A phenylalanine juts from one helix of the site, offering a flat, oily ring among serines, arginines and other small or polar neighbors. It belongs to our target, a helix-turn-helix protein from Micromonosporaceae, and the binder is a nanobody. Every structure and binding outcome discussed here is a computational prediction, with no measurement behind it.

The target sequence, possibly one domain of a larger protein: MSGNLPTPYAELADIIASLPLLLREARRTRRLSLRAAAKELGMSFSTVSRIEAGDDCALSNAIAVLRWLDRMPIGGAS

The starting nanobody: EVQLVESGGGLVQAGGSLRLSCVASGIDIGDEAMAWYRQPPGNERDWVATIDGDDTDYADSVKGRFTVSRDNAKNTLYLQMNSLEPEDTATYYCWDHDNNIWGQGTLVTVSS

Here is the predicted structure of the unmutated complex.
């Protein structure tokens, strides 16, 4: 098997490792300021900023970001 | 092209003060969420402070000792560091959150 066949756990780990990029891109796509995104996420603006910087975050924050990423329809891509 | 240049680092005795500067070009810092980070020797990068508009927030370890501010006319972000401790020894970086741009850092060494 080539090394390019990821397991479900490997795919999840890749998503988690990409949270800073995913949050930044979704916030930009949704045209949300840092403060507006923080309000939607239920976090302080500095917590959102730290996640986008690549800092470690609490699991509850990672879960909140993942659920927030999943909420909006991404045009035709569902 | 966005560039951030930190300065003001150096050697200071415990209990002393320093003010770090971060001069920005290619952006108007008044429109940006900005932050200070630090990386102690041999350790991971730590968040220090964030400023967005008039709002600021600080890591617990620096609250009451450090103040982030900016001068929009000089396009400069500042970090006033008071009551310095040896544990504050690190390379300090400014970060433009919205553009995801880091400066090259300025070294602060606090001697006991």
């Amino acid at each position: 098997m080539s090394g390019n066949l990821p397991t479900p756990y490997a795919e999840l780990a890749d998503i988690i490792a990409s949270l800073p990029l995913l949050l930044r891109e979704a916030r930009r796509t949704r045209r949300l300021s840092l403060r507006a995104a923080a309000k939607e996420l239920g976090m302080s603006f500095s917590t959102v900023s730290r996640i986008e910087a690549g800092d470690d975050c609490a699991l509850s924050n990672a879960i909140a970001v993942l659920r927030w990423l999943d909420r909006m329809p991404i045009g035709g891509a569902s | 092209e966005v560039q951030l240049v930190e300065s003001g680092g150096g050697l200071v005795q415990a209990g002393g003060s320093l003010r770090l500067s971060c001069v920005a070009s290619g952006i108007d810092i008044g429109d940006e969420a900005m932050a200070w980070y630090r990386q102690p020797p041999g350790n991971e990068r730590d968040w220090v402070a964030t400023i967005d508009g008039d709002d600021t927030d600080y890591a617990d370890s620096v609250k009451g000792r450090f103040t982030v501010s900016r001068d929009n006319a000089k396009n400069t972000l500042y970090l006033q560091m008071n009551s310095l401790e040896p544990e504050d020894t690190a390379t300090y970086y400014c970060w433009d959150h919205d553009n995801n741009i880091w400066g090259q850092g300025t070294l602060v060494t606090v001697s006991s």

Residues are numbered sequentially along each chain, without an antibody numbering scheme. The phenylalanine is target F45, and the binder's CDR2 loop surrounds it with T50, D52, D55 and D57. From CDR3, W95 lies against target E52 and A53, H97 sits among target L34, S49 and E52, and D98 and N100 reach target R28 and R24. Framework residues Y37 and W47 also touch the target.

Each design changes the baseline, the best binder so far, which is initially the starting nanobody. Changes always refer to binder residues.

Design 1 combines D52W in CDR2 with W95D in CDR3, and computed binding goes down sharply. No reliable pose emerges. Tryptophan may crowd the space beside target F45, while aspartate replaces a broad ring with a negative charge near target E52. Either could be responsible.

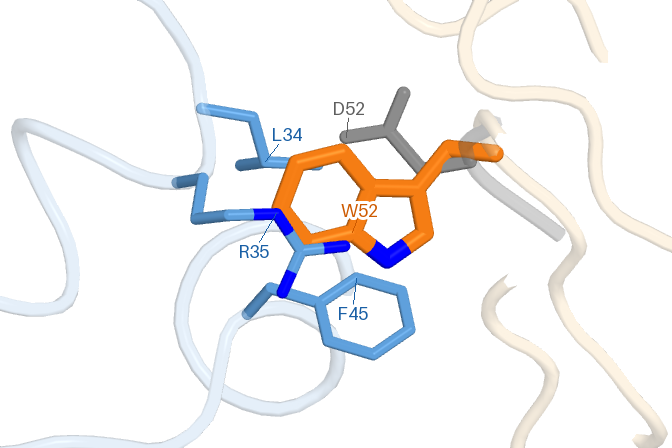
D52W laid onto the earlier pose near target L34, R35 and F45, with the old side chain gray, the new one orange and target residues blue. Only one of the repeated predictions is pictured each time, with dashes for its possible hydrogen bonds; the text follows the consensus of the predictions, so the two can differ.

Design 2 makes D57L and H97E, and computed binding falls steeply, leaving the pose uncertain. Binder D57 had hydrogen-bonded to target S46, and H97 to target E52. Leucine's side chain cannot hydrogen-bond, and glutamate may be repelled by the target's glutamate.

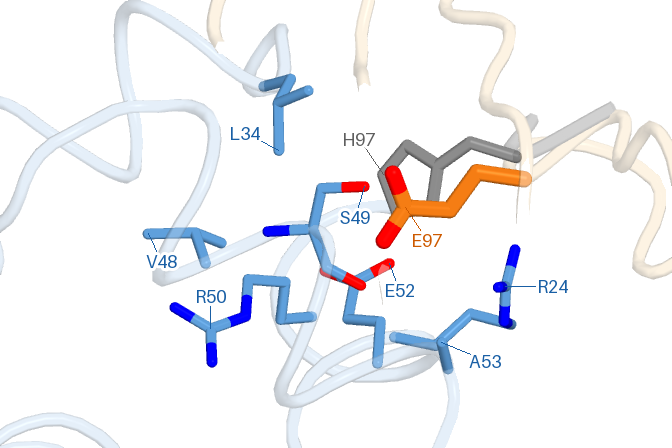
H97E laid onto the earlier pose near target L34, S49 and E52.

With D55Q and T56W in CDR2, design 3 leaves computed binding about level, so the baseline stays. Glutamine still rests against target R35 and F45 but loses aspartate's salt bridge to R35, which suggests that this charge pair is dispensable. Tryptophan, like the threonine before it, only grazes F45.

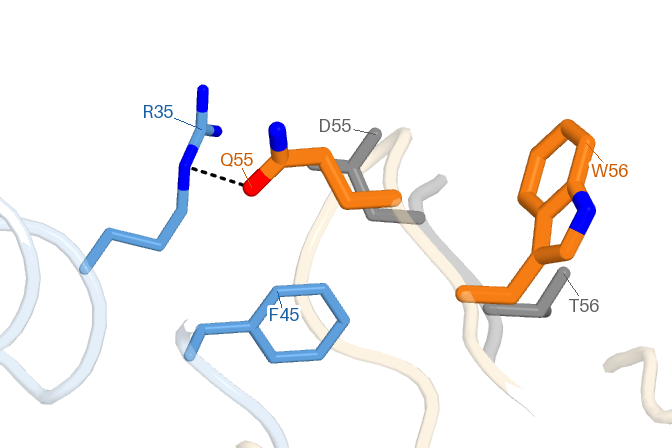
D55Q and T56W with target R35 and F45.

Design 4 pairs D55Y with D57T, and computed binding goes far down. The binder has no dependable placement. Since design 3 tolerates losing the salt bridge, likelier causes are tyrosine's bulk near target R35 and F45, or threonine's fit beside target S46.

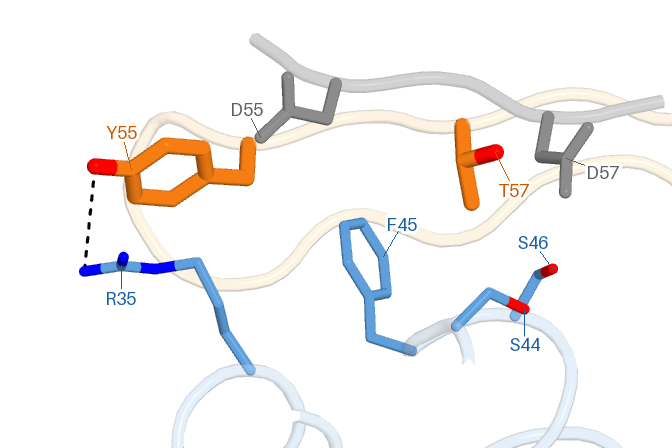
D55Y and D57T with target R35, F45 and S46.

For design 5, D57G and H97K, computed binding drops heavily and the pose is unresolved. Glycine removes the side chain that touched target F45 and S46. Lysine could in principle pair with target E52, but its flexible chain may be a poor substitute for histidine's compact ring.

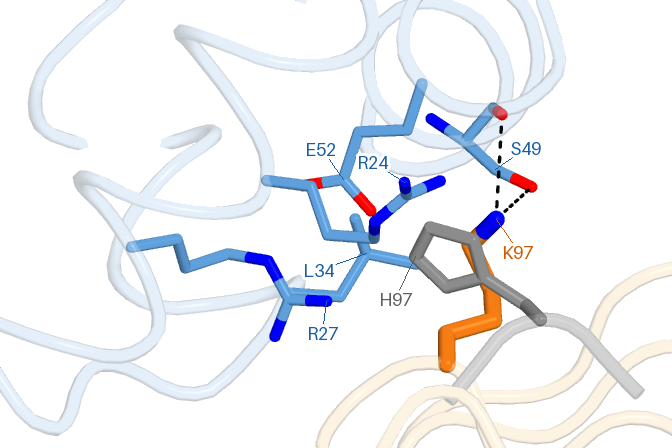
H97K with target L34, S49 and E52.

Design 6 joins H97K to N99E, and computed binding goes down by a wide margin, with no convincing pose. Binder N99 had only brushed target R28. Position 57 is intact here, so suspicion falls on the lysine shared with design 5, although it is never tested alone.

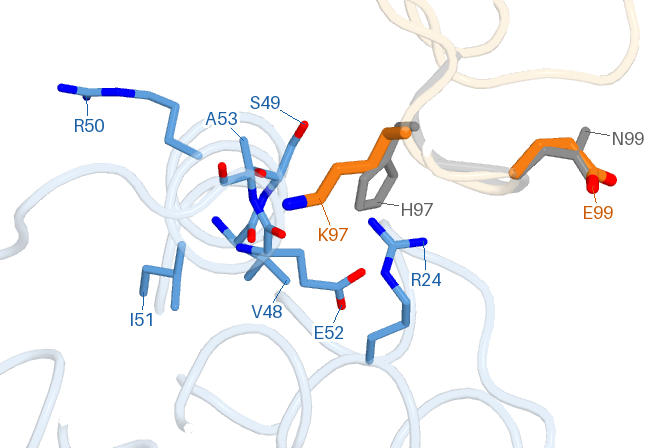
H97K and N99E laid onto the earlier pose near target R24, S49 and E52.

In design 7, T56N and H97F send computed binding steeply down, and no trustworthy pose is found. Binder T56 had little contact to lose. Phenylalanine keeps a ring at 97 but lacks the nitrogens to hydrogen-bond with target E52, suggesting that a ring alone is insufficient.

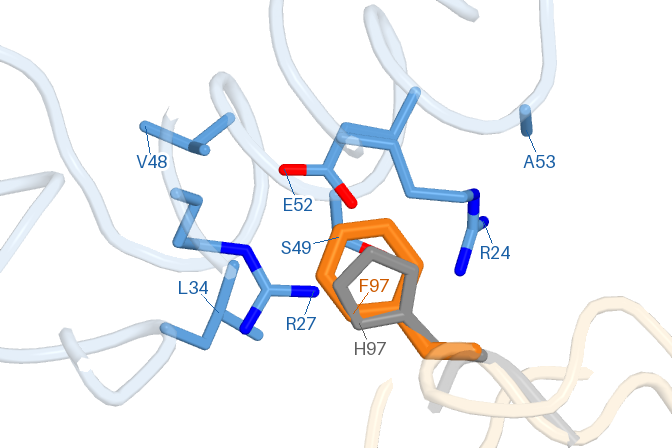
H97F laid onto the earlier pose near target L34, S49 and E52.

Design 8 carries T50R and D57L, and computed binding suffers a large drop. Both original residues touched target F45, and the new contacts cannot be established. A long, charged arginine may fit badly where threonine sat, though the leucine is also suspect after design 2.

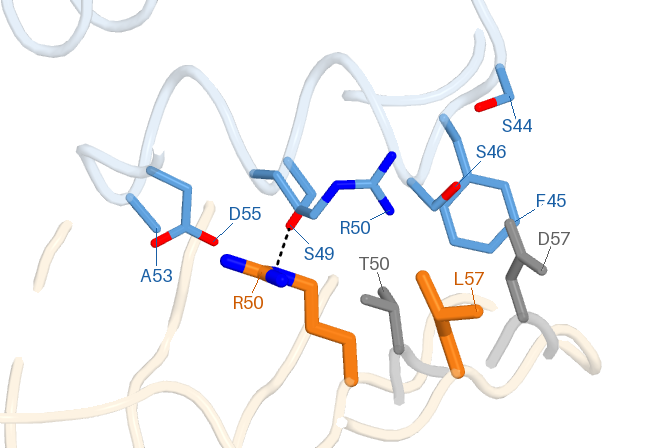
T50R and D57L with target F45, S46 and S49.

Design 9 places D98F and N100W in CDR3, and computed binding goes down, with the pose in doubt. Binder D98 had hydrogen-bonded to target R28 through backbone, and N100 lay against target R24. Two large rings, and the loss of a negative charge, may suit this arginine-rich helix poorly.

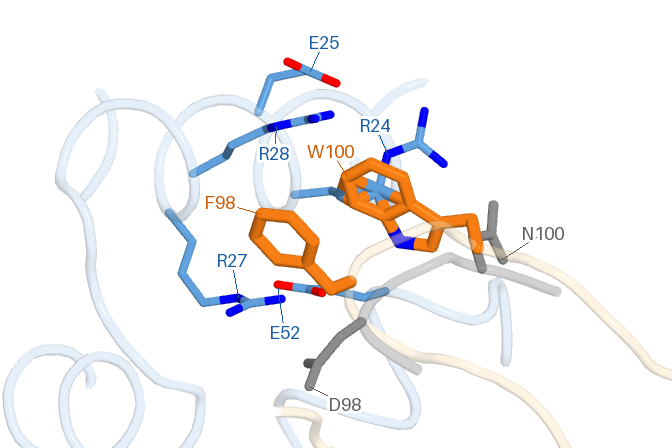
D98F and N100W with target R24, R27 and R28.

T56V and H97D make design 10, where computed binding declines. The binder adopts a different pose, and valine makes no lasting contact. Aspartate leaves histidine's partners R24, S49 and E52 on the target, touching S33, L34 and F45 and hydrogen-bonding to the backbone of L34 and R35. That backbone can evidently accommodate an acid, but the rearrangement does not pay off.

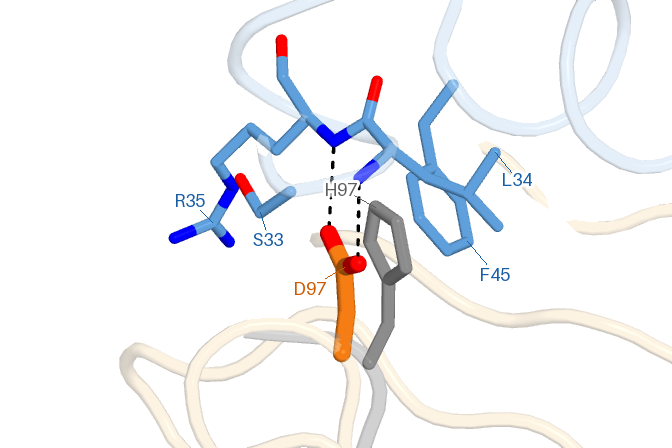
H97D near target S33, L34, R35 and F45, with the old binder laid onto the new pose.

Design 11 has A33F in CDR1 and W95N, and computed binding plunges. No credible pose remains. Phenylalanine may be too large where alanine just reached target L34, and asparagine cannot cover target E52 and A53 as tryptophan did. As in design 1, a small polar residue at 95 accompanies a large loss.

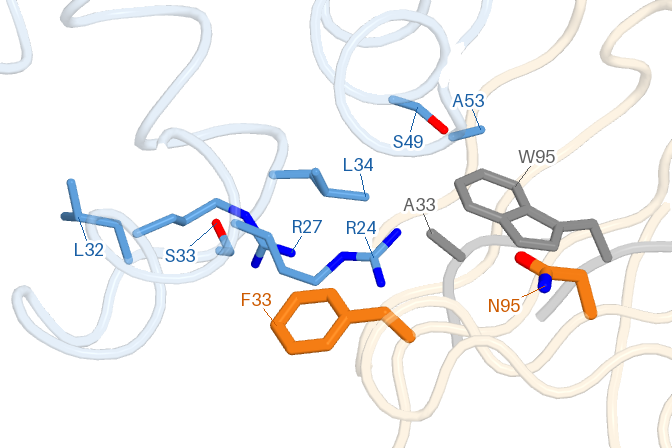
A33F and W95N with target L34, S49 and A53.

With T50L and D57T, design 12 sees computed binding go down. Leucine extends its contact from target F45 to S46 and S49, while threonine keeps F45 but loses aspartate's hydrogen bond to S46. Added contact is no guarantee of improvement, perhaps here because an oily side chain covers polar serines.

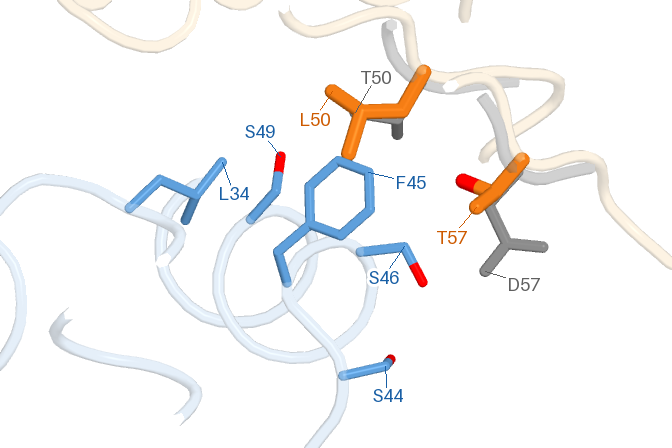
T50L and D57T with target F45, S46 and S49.

Design 13 brings D52E and N99S, and computed binding goes up. Both changes enter the baseline. Where aspartate leaned on target F45, the longer glutamate reaches target S33 and L34 and hydrogen-bonds to the backbone of L34 and R35. Backbone NH groups near the start of a helix are often good partners for a carboxylate.

Meanwhile, binder A33 settles against target L34, and T50 gains contact and a hydrogen bond with target S49, although H97 loses its backbone hydrogen bond to target R24. Serine at 99 has no persistent contact, so glutamate is the likelier source of the gain, but the pair is not separated.

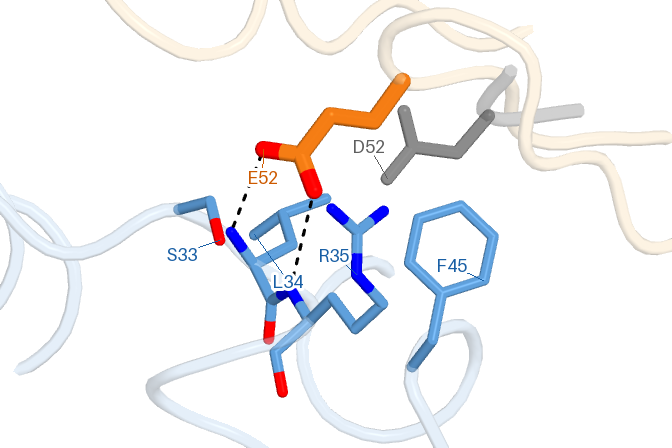
D52E with target S33, L34, R35 and F45.

Design 14 introduces T56I and D57A, and computed binding rises, making this the baseline. Isoleucine only skims target F45, as threonine did. Alanine keeps contact with F45 and gives up target S46, so that hydrogen bond is not essential here.

A methyl group may suit the ring better than a charge does. Leucine, threonine and glycine at 57 all appeared in poorer designs, but with other partners and an older baseline, so a preference for alanine is tentative.

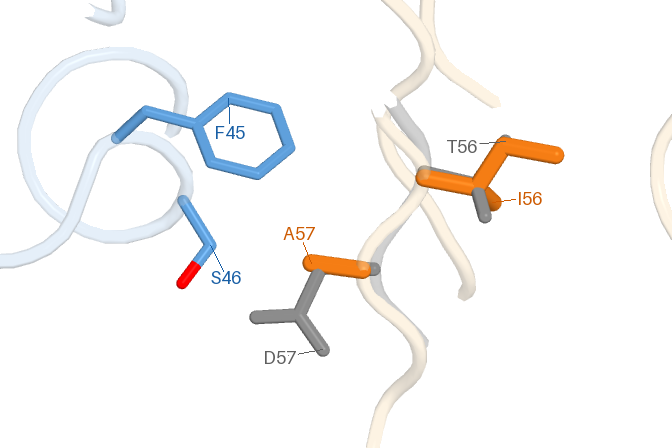
T56I and D57A with target F45 and S46.

Design 15 tries I29V in CDR1 with N100M, and computed binding holds about steady. Position 29 stays clear of the target. Methionine keeps target R24 and adds L21, while binder D98 gains a backbone hydrogen bond to R24. These additions do not displace the baseline.

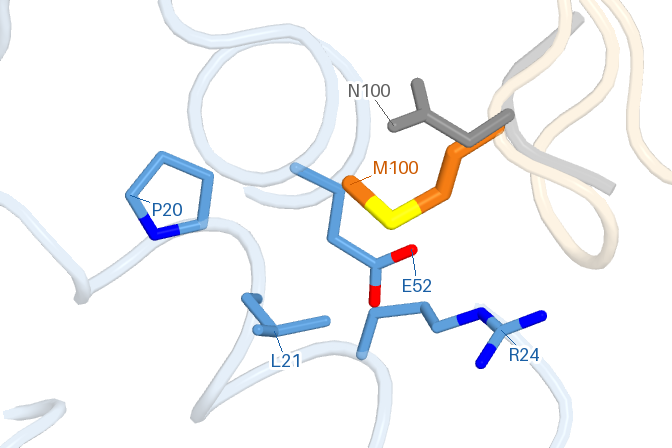
N100M with target P20, L21 and R24.

In design 16, the binder's changes are E52K and H97A, and computed binding goes down drastically, without a reliable pose. Lysine cannot accept the backbone hydrogen bonds that glutamate took from target L34 and R35. Alanine removes a ring that, in this baseline, hydrogen-bonds to target S49 and E52. Either loss could explain the fall.

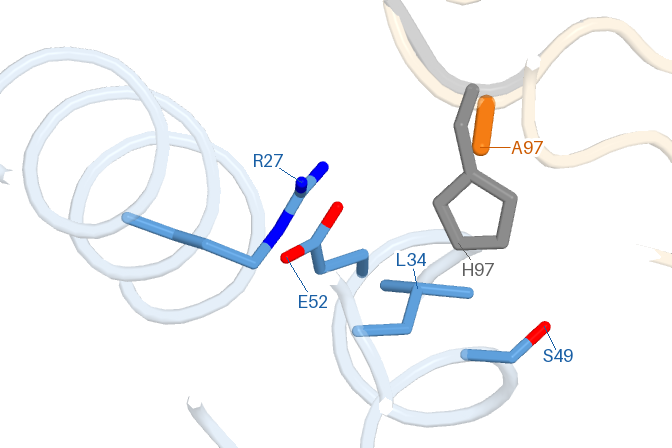
H97A laid onto the earlier pose near target L34, S49 and E52.

Design 17 couples D28I in CDR1 with N100M, and computed binding is essentially unchanged, so neither is kept. Neither residue at 28 engages the target. Methionine again adds target L21, and binder D98 gains the backbone hydrogen bond to target R24 but loses the baseline's salt bridge to target R27.

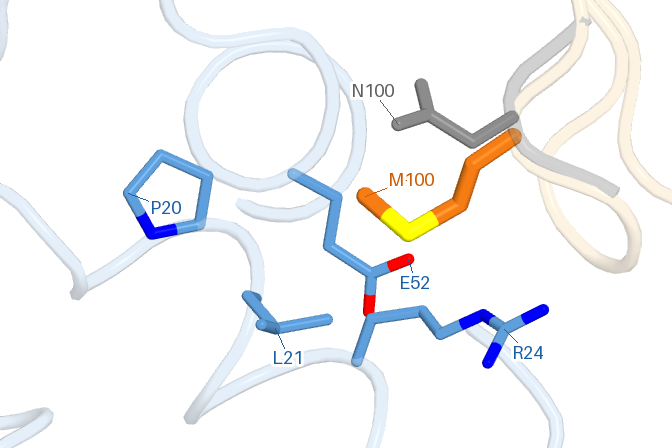
N100M beside target L21, R24 and E52.

Design 18 makes D31E in CDR1 and N100M, and computed binding scarcely moves. The baseline stands. Position 31 remains off the interface, methionine touches target P20, L21 and R24, and binder D98 again bonds to R24 through backbone. The contacts do not explain why methionine's extra reach repeatedly brings no gain.

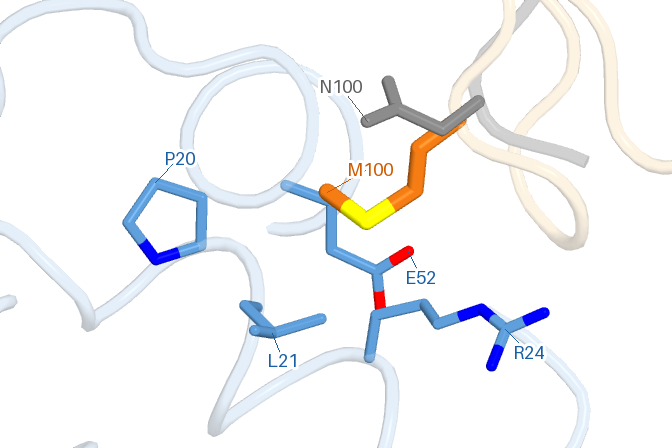
N100M near target P20, L21, R24 and E52.

The best overall is design 14, carrying D52E, T56I, D57A and N99S. Its computed binding is far above that of the start, and its predicted interface is moderately confident.

Its sequence: EVQLVESGGGLVQAGGSLRLSCVASGIDIGDEAMAWYRQPPGNERDWVATIEGDDIAYADSVKGRFTVSRDNAKNTLYLQMNSLEPEDTATYYCWDHDSNIWGQGTLVTVSS

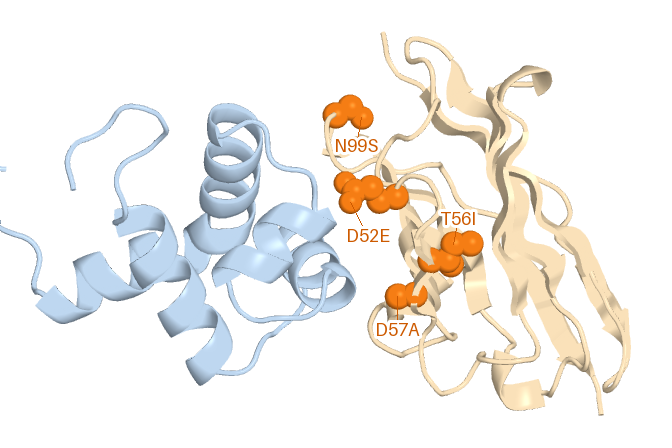
The whole final complex, with the target pale blue, the binder pale orange and side chains that differ from the start as orange spheres.

What does this target want? The predictions favor glutamate at binder position 52, long enough to reach the backbone of target L34 and R35. They favor histidine at 97, bridging target S49 and E52, and tryptophan at 95, covering target E52 and A53. Every design replacing either ring fares worse, though each also carries a second change.

Around target F45, the predictions favor modest side chains: threonine at 50, which also bonds to target S49, alanine at 57, and aspartate or glutamine at 55. Binder A33 meets target L34, and D98 supplies an acid for target R27. Framework Y37 hydrogen-bonds to target D55, and W47 rests on target S46 and R50, though neither is varied.

Binder positions 28, 29, 31, 56 and 100 look more forgiving, and position 99 makes little contact. The predictions discourage bulky residues at 33, 50, 52 and 55, lysine at 52, and large rings together at 98 and 100. They lean toward small, well-placed side chains and matched hydrogen bonds over simply adding contact.